# Side-chain changes in a minibinder against an archaeal K Homology domain protein

A phenylalanine in a loop of the target, an archaeal K Homology domain-containing protein, formed a hydrophobic landmark in a site rich in aspartates and lysines. The starting design, a minibinder of 70 residues, met this site with two helices. All structures were computed, and every change in binding reflects how a predictive model rated the interface, with nothing measured.

Target sequence: MKYLRIPMERVAILIGHNGETKNEIEERTGVKIEIDSKLGEVIIDDHKIENPLIAIKVDNIVRAIGRGFSPQNAYRLFDDDSDFFIFDLHDYVGKKPAHIRRLKSRIIGREGKTKRVLEELTDSRISIYGHTISVISDIFKMNILKKSIDMLITGSKHATVYRFVESQIKELRMQQKYGL

Starting binder: LTPRQKRKVAKFGLHVKLYLQGAEFGKGKARDAKEAGKPQRIVDMYRIFAEFDERSAARNAPYIAQTIAE

A model of the two together, with the target as the first chain:
């Protein structure tokens, strides 16, 4: 049994129209999902699952939907080579709204450019929801994304971050192509 | 091992390696924050990031052994 809570306004997204999202997750994995729509509580019943990594994937999918991802984007987390990470901005700058807004603006960039560039360079999806920045990417790129987002939050210039990401992606391609 | 088993072992091994690399990043950030005199909550945040990655690595390691035993 895994227990988690999502924002109440995300419960309808997790259920989906006529339960289609909940049913898709249950059908593809064999877990049972119980949702208390009044409290935003989610129970993942994994007692029939032989591979515990499947339950961790369902937990990540539910969390991703809770942190603002569409079900379509969250479904990437069915893939063994995908991963999910959450940055809590309260941990970086405390709870002052102006400080949170500034950090969110750095990640989004003007007209969403920074978010879009990071997503394109890494084939990832980034969700900015409430006080969190959440990332879905393949596992090979997650450490690159963690470092780049930390650089943005801690004040590195955007050009420095883009150069870092481009260099790291180039090195990753070399390792995958030539076994370096 | 069969070719399928070898690929599965290699995949989980790579996942463990990537999670441990993430843990080293978090540990490095925690150490740098402490040396820079950052608030303890920042140091603890990076240590928790590293611990999360170490747990992720540990969760994958038994499946390597299970695959070999099958």
């Amino acid at each position: 049994m895994k227990y988690l809570r999502i924002p109440m306004e995300r419960v309808a997204i997790l259920i989906g129209h006529n339960g289609e999202t909940k049913n898709e997750i249950e059908e593809r994995t064999g877990v049972k999902i119980e949702i208390d729509s009044k409290l935003g509580e989610v129970i993942i019943d994994d007692h029939k699952i032989e591979n515990p990594l499947i339950a961790i994937k369902v937990d990540n999918i539910v969390r991703a939907i809770g942190r603002g991802f569409s079900p379509q984007n969250a479904y990437r987390l069915f893939d063994d080579d995908s991963d999910f990470f959450i940055f809590d901005l309260h941990d970086y700058v405390g709870k002052k709204p102006a400080h949170i807004r500034r950090l969110k603006s750095r990640i989004i960039g003007r007209e969403g450019k920074t978010k879009r560039v990071l997503e394109e360079l890494t084939d990832s999806r980034i969700s900015i929801y409430g006080h969190t920045i959440s990332v879905i990417s393949d596992i090979f790129k997650m450490n690159i994304l963690k470092k780049s987002i930390d650089m943005l939050i801690t004040g590195s210039k955007h050009a420095t971050v883009y150069r870092f990401v481009e260099s790291q992606i180039k090195e990753l391609r070399m390792q995958q192509k030539y076994g370096l | 091992l069969t070719p399928r088993q070898k690929r599965k072992v290699a995949k989980f091994g790579l996942h463990v390696k990537l999670y441990l690399q993430g843990a080293e990043f978090g540990k490095g950030k925690a150490r740098d924050a402490k040396e820079a005199g950052k608030p303890q909550r920042i140091v603890d945040m990076y240590r928790i990031f590293a611990e999360f990655d170490e747990r992720s690595a540990a969760r994958n390691a038994p499946y390597i052994a299970q695959t070999i035993a099958e």

Each mutant was made from, and compared with, the best design so far, called the incumbent. All mutations were in the binder.

## 1. p.Gly26Phe

In the p.Gly26Phe mutant, predicted recognition of the target was greatly improved over the starting design. Gly26, in the first helix, had made no steady contact, whereas phenylalanine lay against target Lys146 and Lys147, probably covering the hydrocarbon stems of their side chains. The binder also shifted: its Lys11 switched salt bridges from target Asp80 to Asp81, and its Phe12 left target Leu53. The mutant became the incumbent.

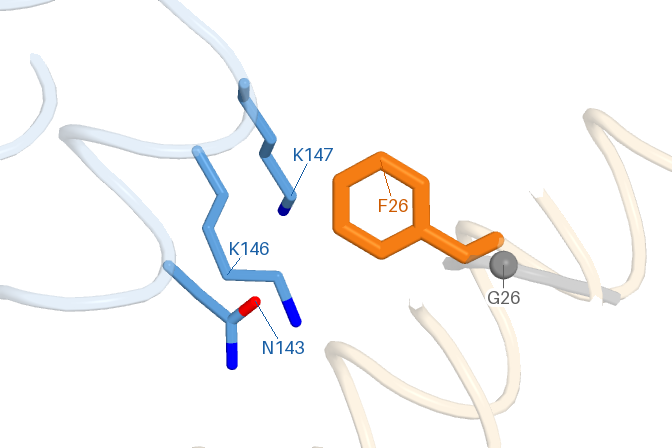
The p.Gly26Phe mutation beside target Asn143, Lys146 and Lys147, with the old side chain gray, the new one orange and target residues blue. These views use one predicted model apiece and draw its polar contacts as dashes; the text follows the consensus of the predictions, so the two can differ.

## 2. p.Phe26Glu

What p.Phe26Glu did was sharply reduce predicted binding. Glutamate might seem a natural partner for target Lys146 and Lys147, but it only grazed the first and lost the ring's packing against both. This suggested that nonpolar bulk mattered more here than opposite charge. Phe26 was retained.

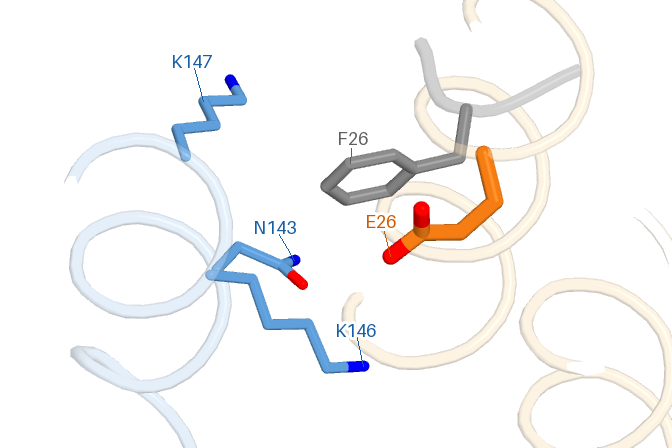
The p.Phe26Glu mutation beside target Asn143, Lys146 and Lys147.

## 3. p.Tyr63Glu

For the p.Tyr63Glu mutant, computed affinity stayed about level with the incumbent's. Tyr63, in the second helix, had rested on target Leu53, while glutamate put a negative charge near target Asp80. A new hydrogen bond from binder Arg59 to the backbone of target Ser82 may have offset the repulsion. Tyr63 was kept.

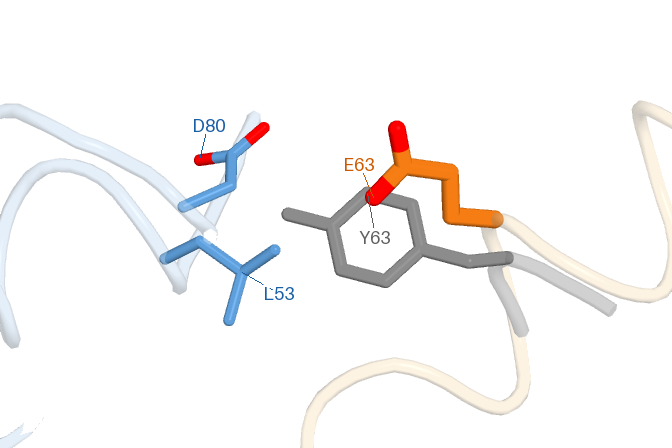
The p.Tyr63Glu mutation with target Leu53 and Asp80.

## 4. p.Phe25Tyr

There was reason to expect that p.Phe25Tyr made binding neither stronger nor weaker. Either ring at this first-helix position leaned on target Lys147, and the added hydroxyl found no hydrogen-bonding partner on the target. The incumbent stood.

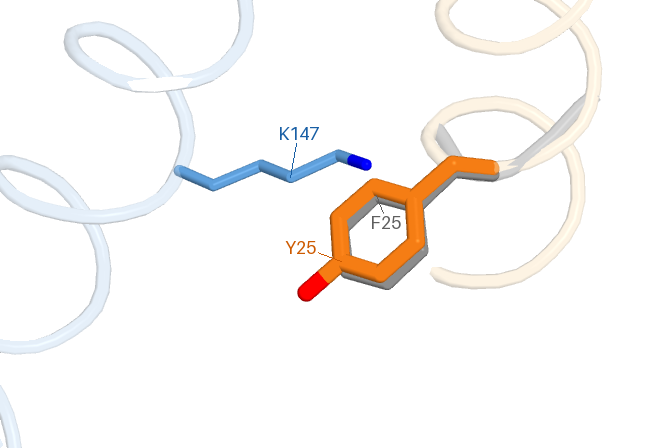
The p.Phe25Tyr mutation next to target Lys147.

## 5. p.His15Ala

It seemed that p.His15Ala left predicted affinity higher. Histidine, in the first helix, had touched target Ile139, and the smaller alanine reached both Ile139 and Phe140. Binder Phe52 also gained contact with target Met142, and binder Tyr63 with target Asp80. Removing bulk may have let the helix settle more closely against the hydrophobic loop. The mutation was carried forward alongside Phe26.

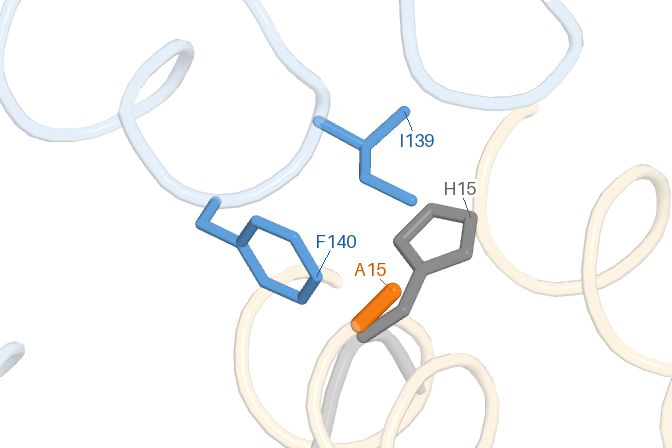
The p.His15Ala mutation with target Ile139 and Phe140.

## 6. p.Arg59Tyr

In the p.Arg59Tyr mutant, modelled recognition was about equal to the incumbent's. Tyrosine preserved the packing of this second-helix position against target Leu53 and Ile56 but gave up the salt bridge to target Asp83. That charge pair was apparently dispensable, although Arg59 remained in the incumbent.

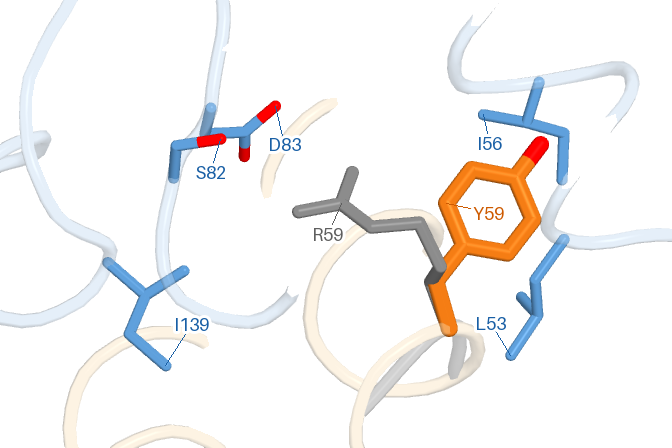
The p.Arg59Tyr mutation near target Leu53, Ile56 and Asp83.

## 7. p.Phe52His

In essence, p.Phe52His left predicted binding as it was. From the second helix, phenylalanine had nestled among target Asp83, Phe84, Phe85, Met142 and Lys146. Histidine still pressed against Phe85 and Lys146, and formed hydrogen bonds to Asp83, Lys146 and the Phe84 backbone. Polar bonds plausibly compensated for lost packing. The mutation was not adopted.

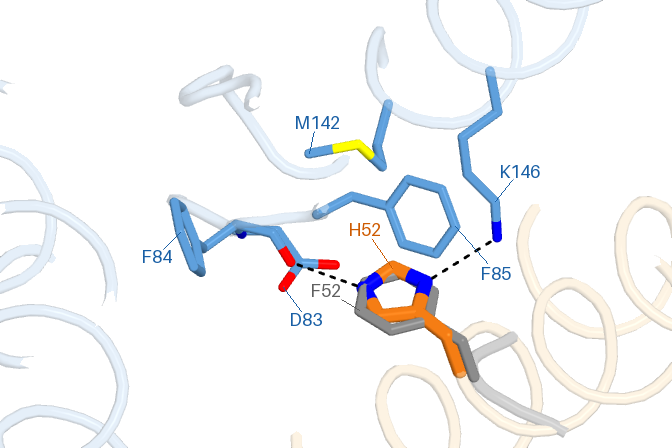
The p.Phe52His mutation among target Asp83, Phe84, Phe85, Met142 and Lys146.

## 8. p.Ala10Leu

For the p.Ala10Leu mutant, expected affinity held roughly steady. Alanine, in the first helix, had touched Leu180 at the end of the target chain, whereas leucine merely brushed target Gly179. The larger hydrophobic side chain evidently found no pocket to fill, and Ala10 stayed.

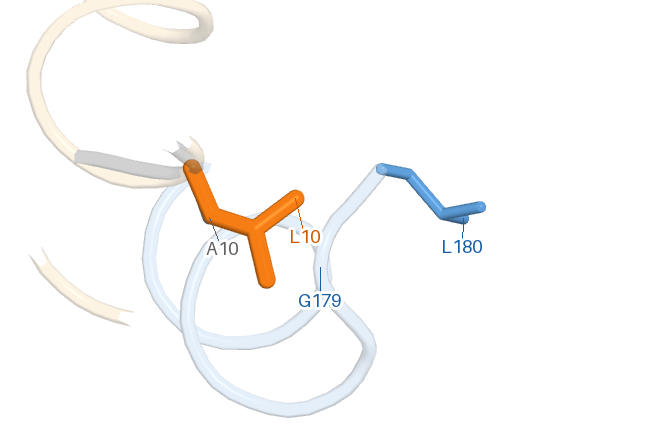
The p.Ala10Leu mutation near target Gly179 and Leu180.

## 9. p.Tyr19Phe

The p.Tyr19Phe mutation could be expected neither to strengthen nor to weaken binding. Removing the hydroxyl from this first-helix residue broke a hydrogen bond to target Asp83, but the ring still sat against target Ile139 and Met142. Such a bond may yield little because both partners can also bond to water. Tyr19 was retained.

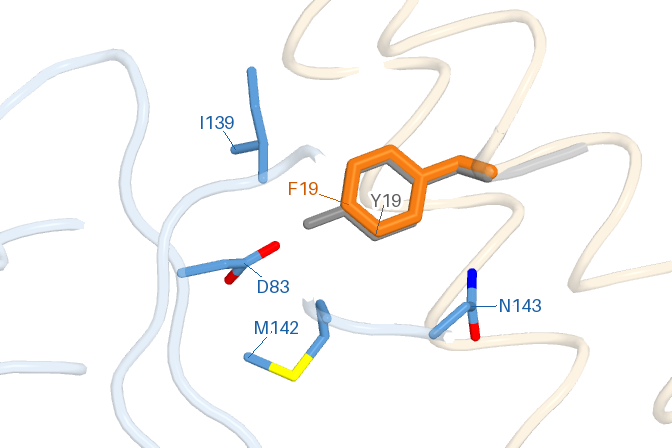
The p.Tyr19Phe mutation with target Asp83, Ile139 and Met142.

## 10. p.Arg59Met

It appeared that p.Arg59Met left computed affinity about where it was. Methionine kept contact with target Ile56 but lost target Leu53 and the salt bridge to target Asp83. Together with the tyrosine mutant, this implied that binder position 59 did not need a positive charge. The incumbent was unchanged.

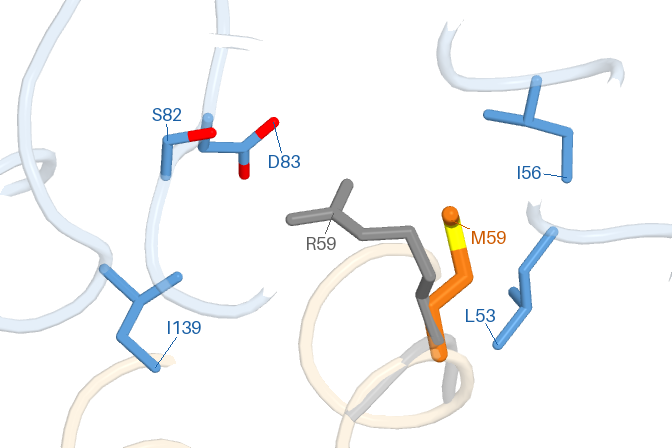
The p.Arg59Met mutation near target Leu53, Ile56 and Asp83.

## 11. p.Lys29His

In the p.Lys29His mutant, predicted recognition roughly matched the incumbent's. Lysine had reached from the first helix to form a salt bridge with target Asp150, which the shorter, mostly neutral histidine scarcely met. The bridge seemed to contribute little, as is common for charge pairs open to water. Lys29 stayed.

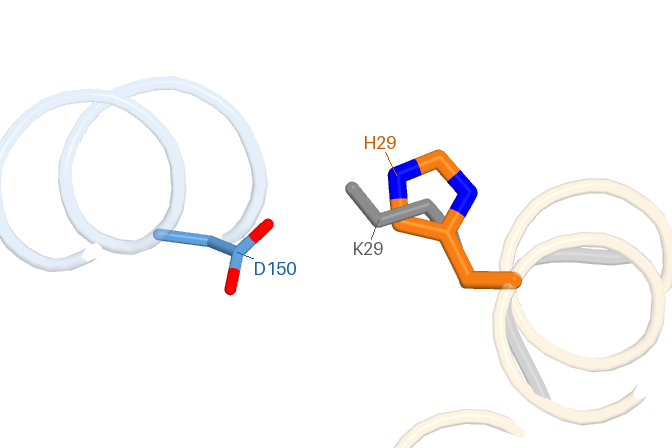
The p.Lys29His mutation beside target Asp150.

## 12. p.Phe26Trp

What p.Phe26Trp did was leave modelled binding essentially unaltered. Tryptophan covered target Lys146 and Lys147 as phenylalanine had, extended to target Asp150 and formed a hydrogen bond with target Asn143. Binder Phe52, however, lost its packing against target Met142 and Lys146, so gains and losses may have cancelled. Phe26 was kept.

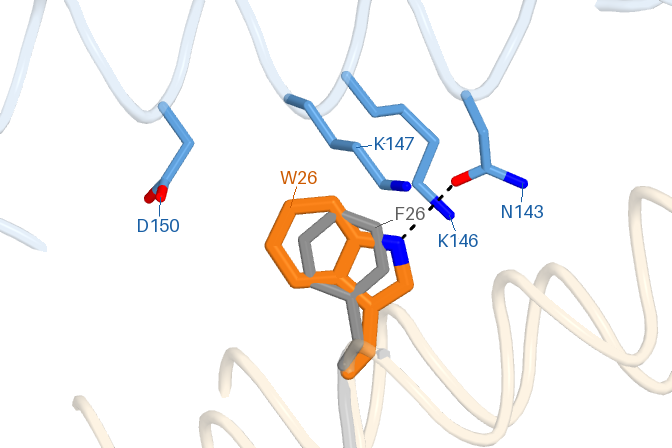
The p.Phe26Trp mutation with target Asn143, Lys146, Lys147 and Asp150.

## 13. p.Phe25Asp

For the p.Phe25Asp mutant, predicted affinity stayed about level. Aspartate maintained the contact with target Lys147 and added a salt bridge to it, while several second-helix contacts rearranged. An acid could thus replace the ring at binder position 25, in contrast to position 26, perhaps because here it actually paired with a lysine. The mutation was not carried forward.

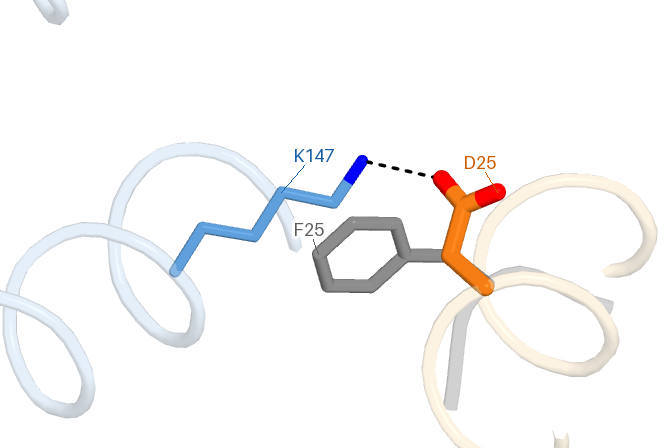
The p.Phe25Asp mutation next to target Lys147.

## 14. p.Leu14Tyr

There were grounds to expect that p.Leu14Tyr made binding neither tighter nor looser. Both side chains at this first-helix position lay against target Phe140 and Gln175, and tyrosine exchanged target Gln176 for Leu172. The exchange appeared to be an even one, and Leu14 remained.

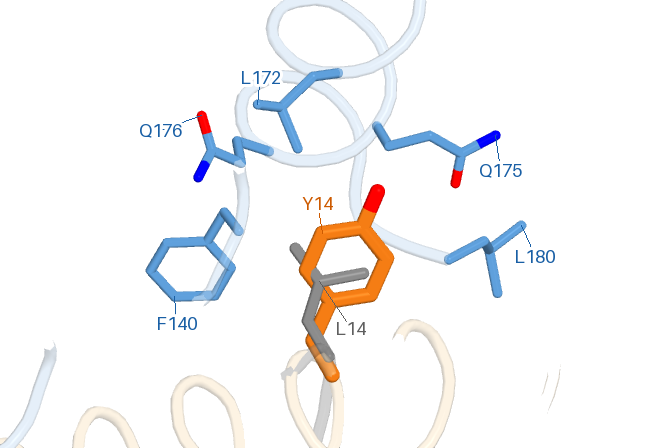
The p.Leu14Tyr mutation among target Phe140, Leu172, Gln175 and Gln176.

## 15. p.Pro62Met

It seemed that p.Pro62Met raised computed affinity above the incumbent's. Proline, late in the second helix, had no lasting contact with the target. Methionine reached the hydrophobic pair of target Pro52 and Leu53, and binder Gln66 gained a hydrogen bond to target Asn51, although a few first-helix contacts lapsed, including that of Ala15 with target Phe140. Both the new packing and the removal of a helix-distorting proline may have helped. This mutant became the incumbent.

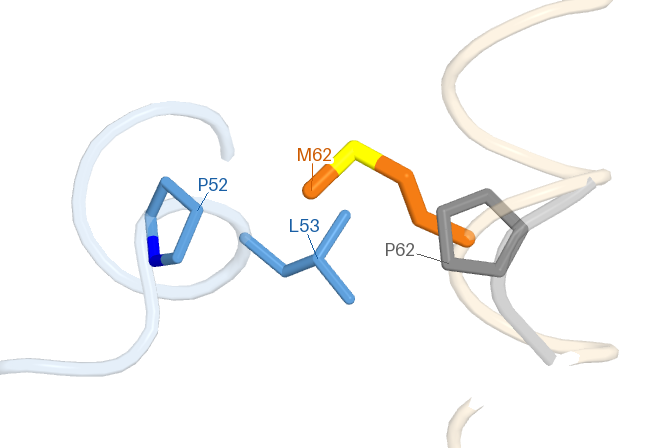
The p.Pro62Met mutation with target Pro52 and Leu53.

## 16. p.Ala15Arg

In the p.Ala15Arg mutant, predicted recognition was far poorer than in the incumbent. Where alanine had touched only target Ile139, arginine added target Phe140, a salt bridge to Asp81 and a hydrogen bond to the Asp80 backbone. Yet binder Lys11 lost its packing against target Phe140, and binder Phe12 came away from target Asp80 and Ile139. The long side chain probably crowded its neighbors out of place. Ala15 was retained.

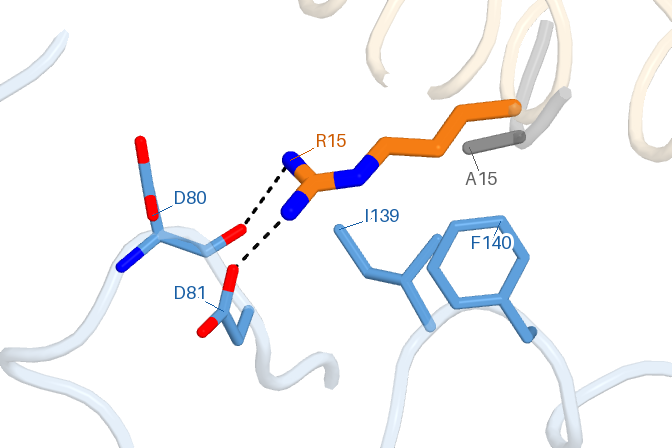
The p.Ala15Arg mutation among target Asp80, Asp81, Ile139 and Phe140.

## 17. p.Phe52His

Made again, now alongside Met62, p.Phe52His left expected binding much as it was. Histidine formed hydrogen bonds to target Asp83, Lys146 and the Phe84 backbone, but of phenylalanine's broad packing it kept only target Phe85. Polar and nonpolar contacts again seemed interchangeable here, and Phe52 stayed.

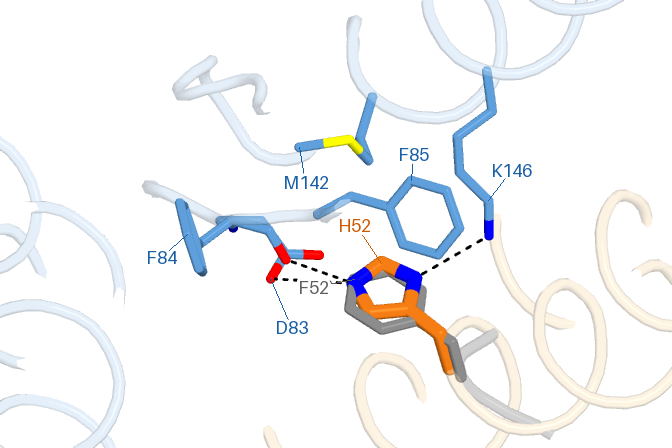
The p.Phe52His mutation with target Asp83, Phe84, Phe85, Met142 and Lys146.

## 18. p.Arg41Thr

For the p.Arg41Thr mutant, modelled affinity remained near the incumbent's. Arginine, early in the second helix, had lain against target Asp91 and bonded to its backbone, while threonine only skimmed target Asp91 and Tyr92. New contacts, including binder Ile42 with target Tyr92 and binder Met45 with target Phe87, may have made up the difference. Arg41 was kept.

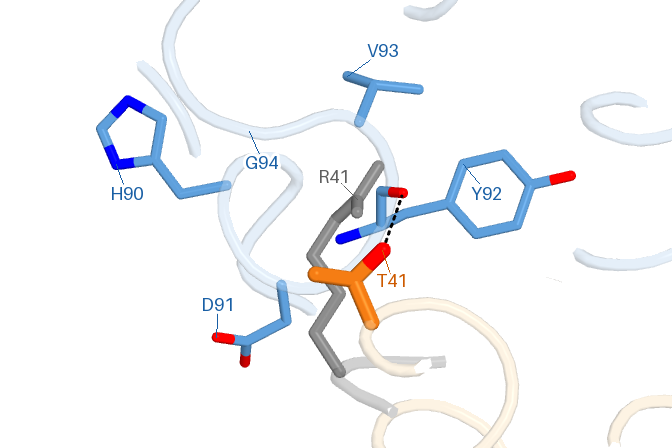
The p.Arg41Thr mutation near target Asp91 and Tyr92.

## The final design

The best design overall was p.His15Ala + p.Gly26Phe + p.Pro62Met. It was predicted to bind far better than the start, and its interface was modelled with confidence.

Final binder: LTPRQKRKVAKFGLAVKLYLQGAEFFKGKARDAKEAGKPQRIVDMYRIFAEFDERSAARNAMYIAQTIAE

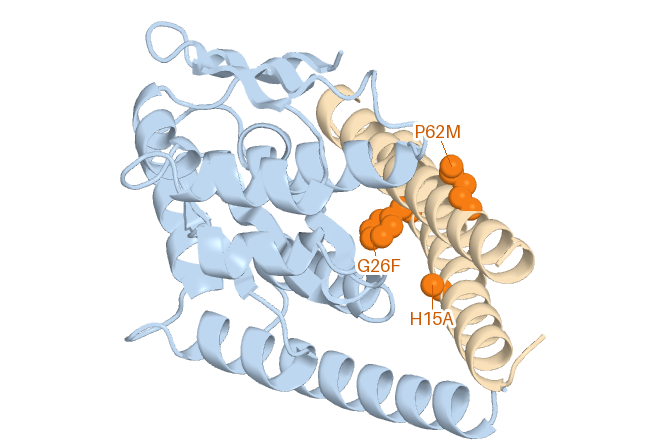
The whole final complex, with the target pale blue, the binder pale orange and the side chains that differ from the start as orange spheres.

## What the target wanted from a binder

The predictions favored an aromatic ring at binder position 26, against target Lys146 and Lys147, with phenylalanine and tryptophan serving about equally. At position 15, facing the target loop of Ile139 and Phe140, they favored a small side chain. At position 62 they preferred methionine, which suits a helix and reached target Pro52 and Leu53, over proline.

Around these positions, binder Leu14, Leu18 and Tyr19 covered the target's hydrophobic loop, and binder Phe49 met target Phe85 and Phe87. Binder Tyr46 and Asp53 made polar bonds to target Asp150 and Lys146, respectively. Of these, only positions 14 and 19 were varied, so the importance of the rest remained untested. Binder positions 10, 14, 19, 25, 29, 41, 52, 59 and 63 tolerated the replacements tried without clear predicted gain.

The predictions disfavored glycine or glutamate at position 26, and histidine or especially arginine at position 15. Gaining or losing a single salt bridge or hydrogen bond was a poor guide to the outcome; predicted binding appeared to depend more on nonpolar packing and on side chains sized to the available space.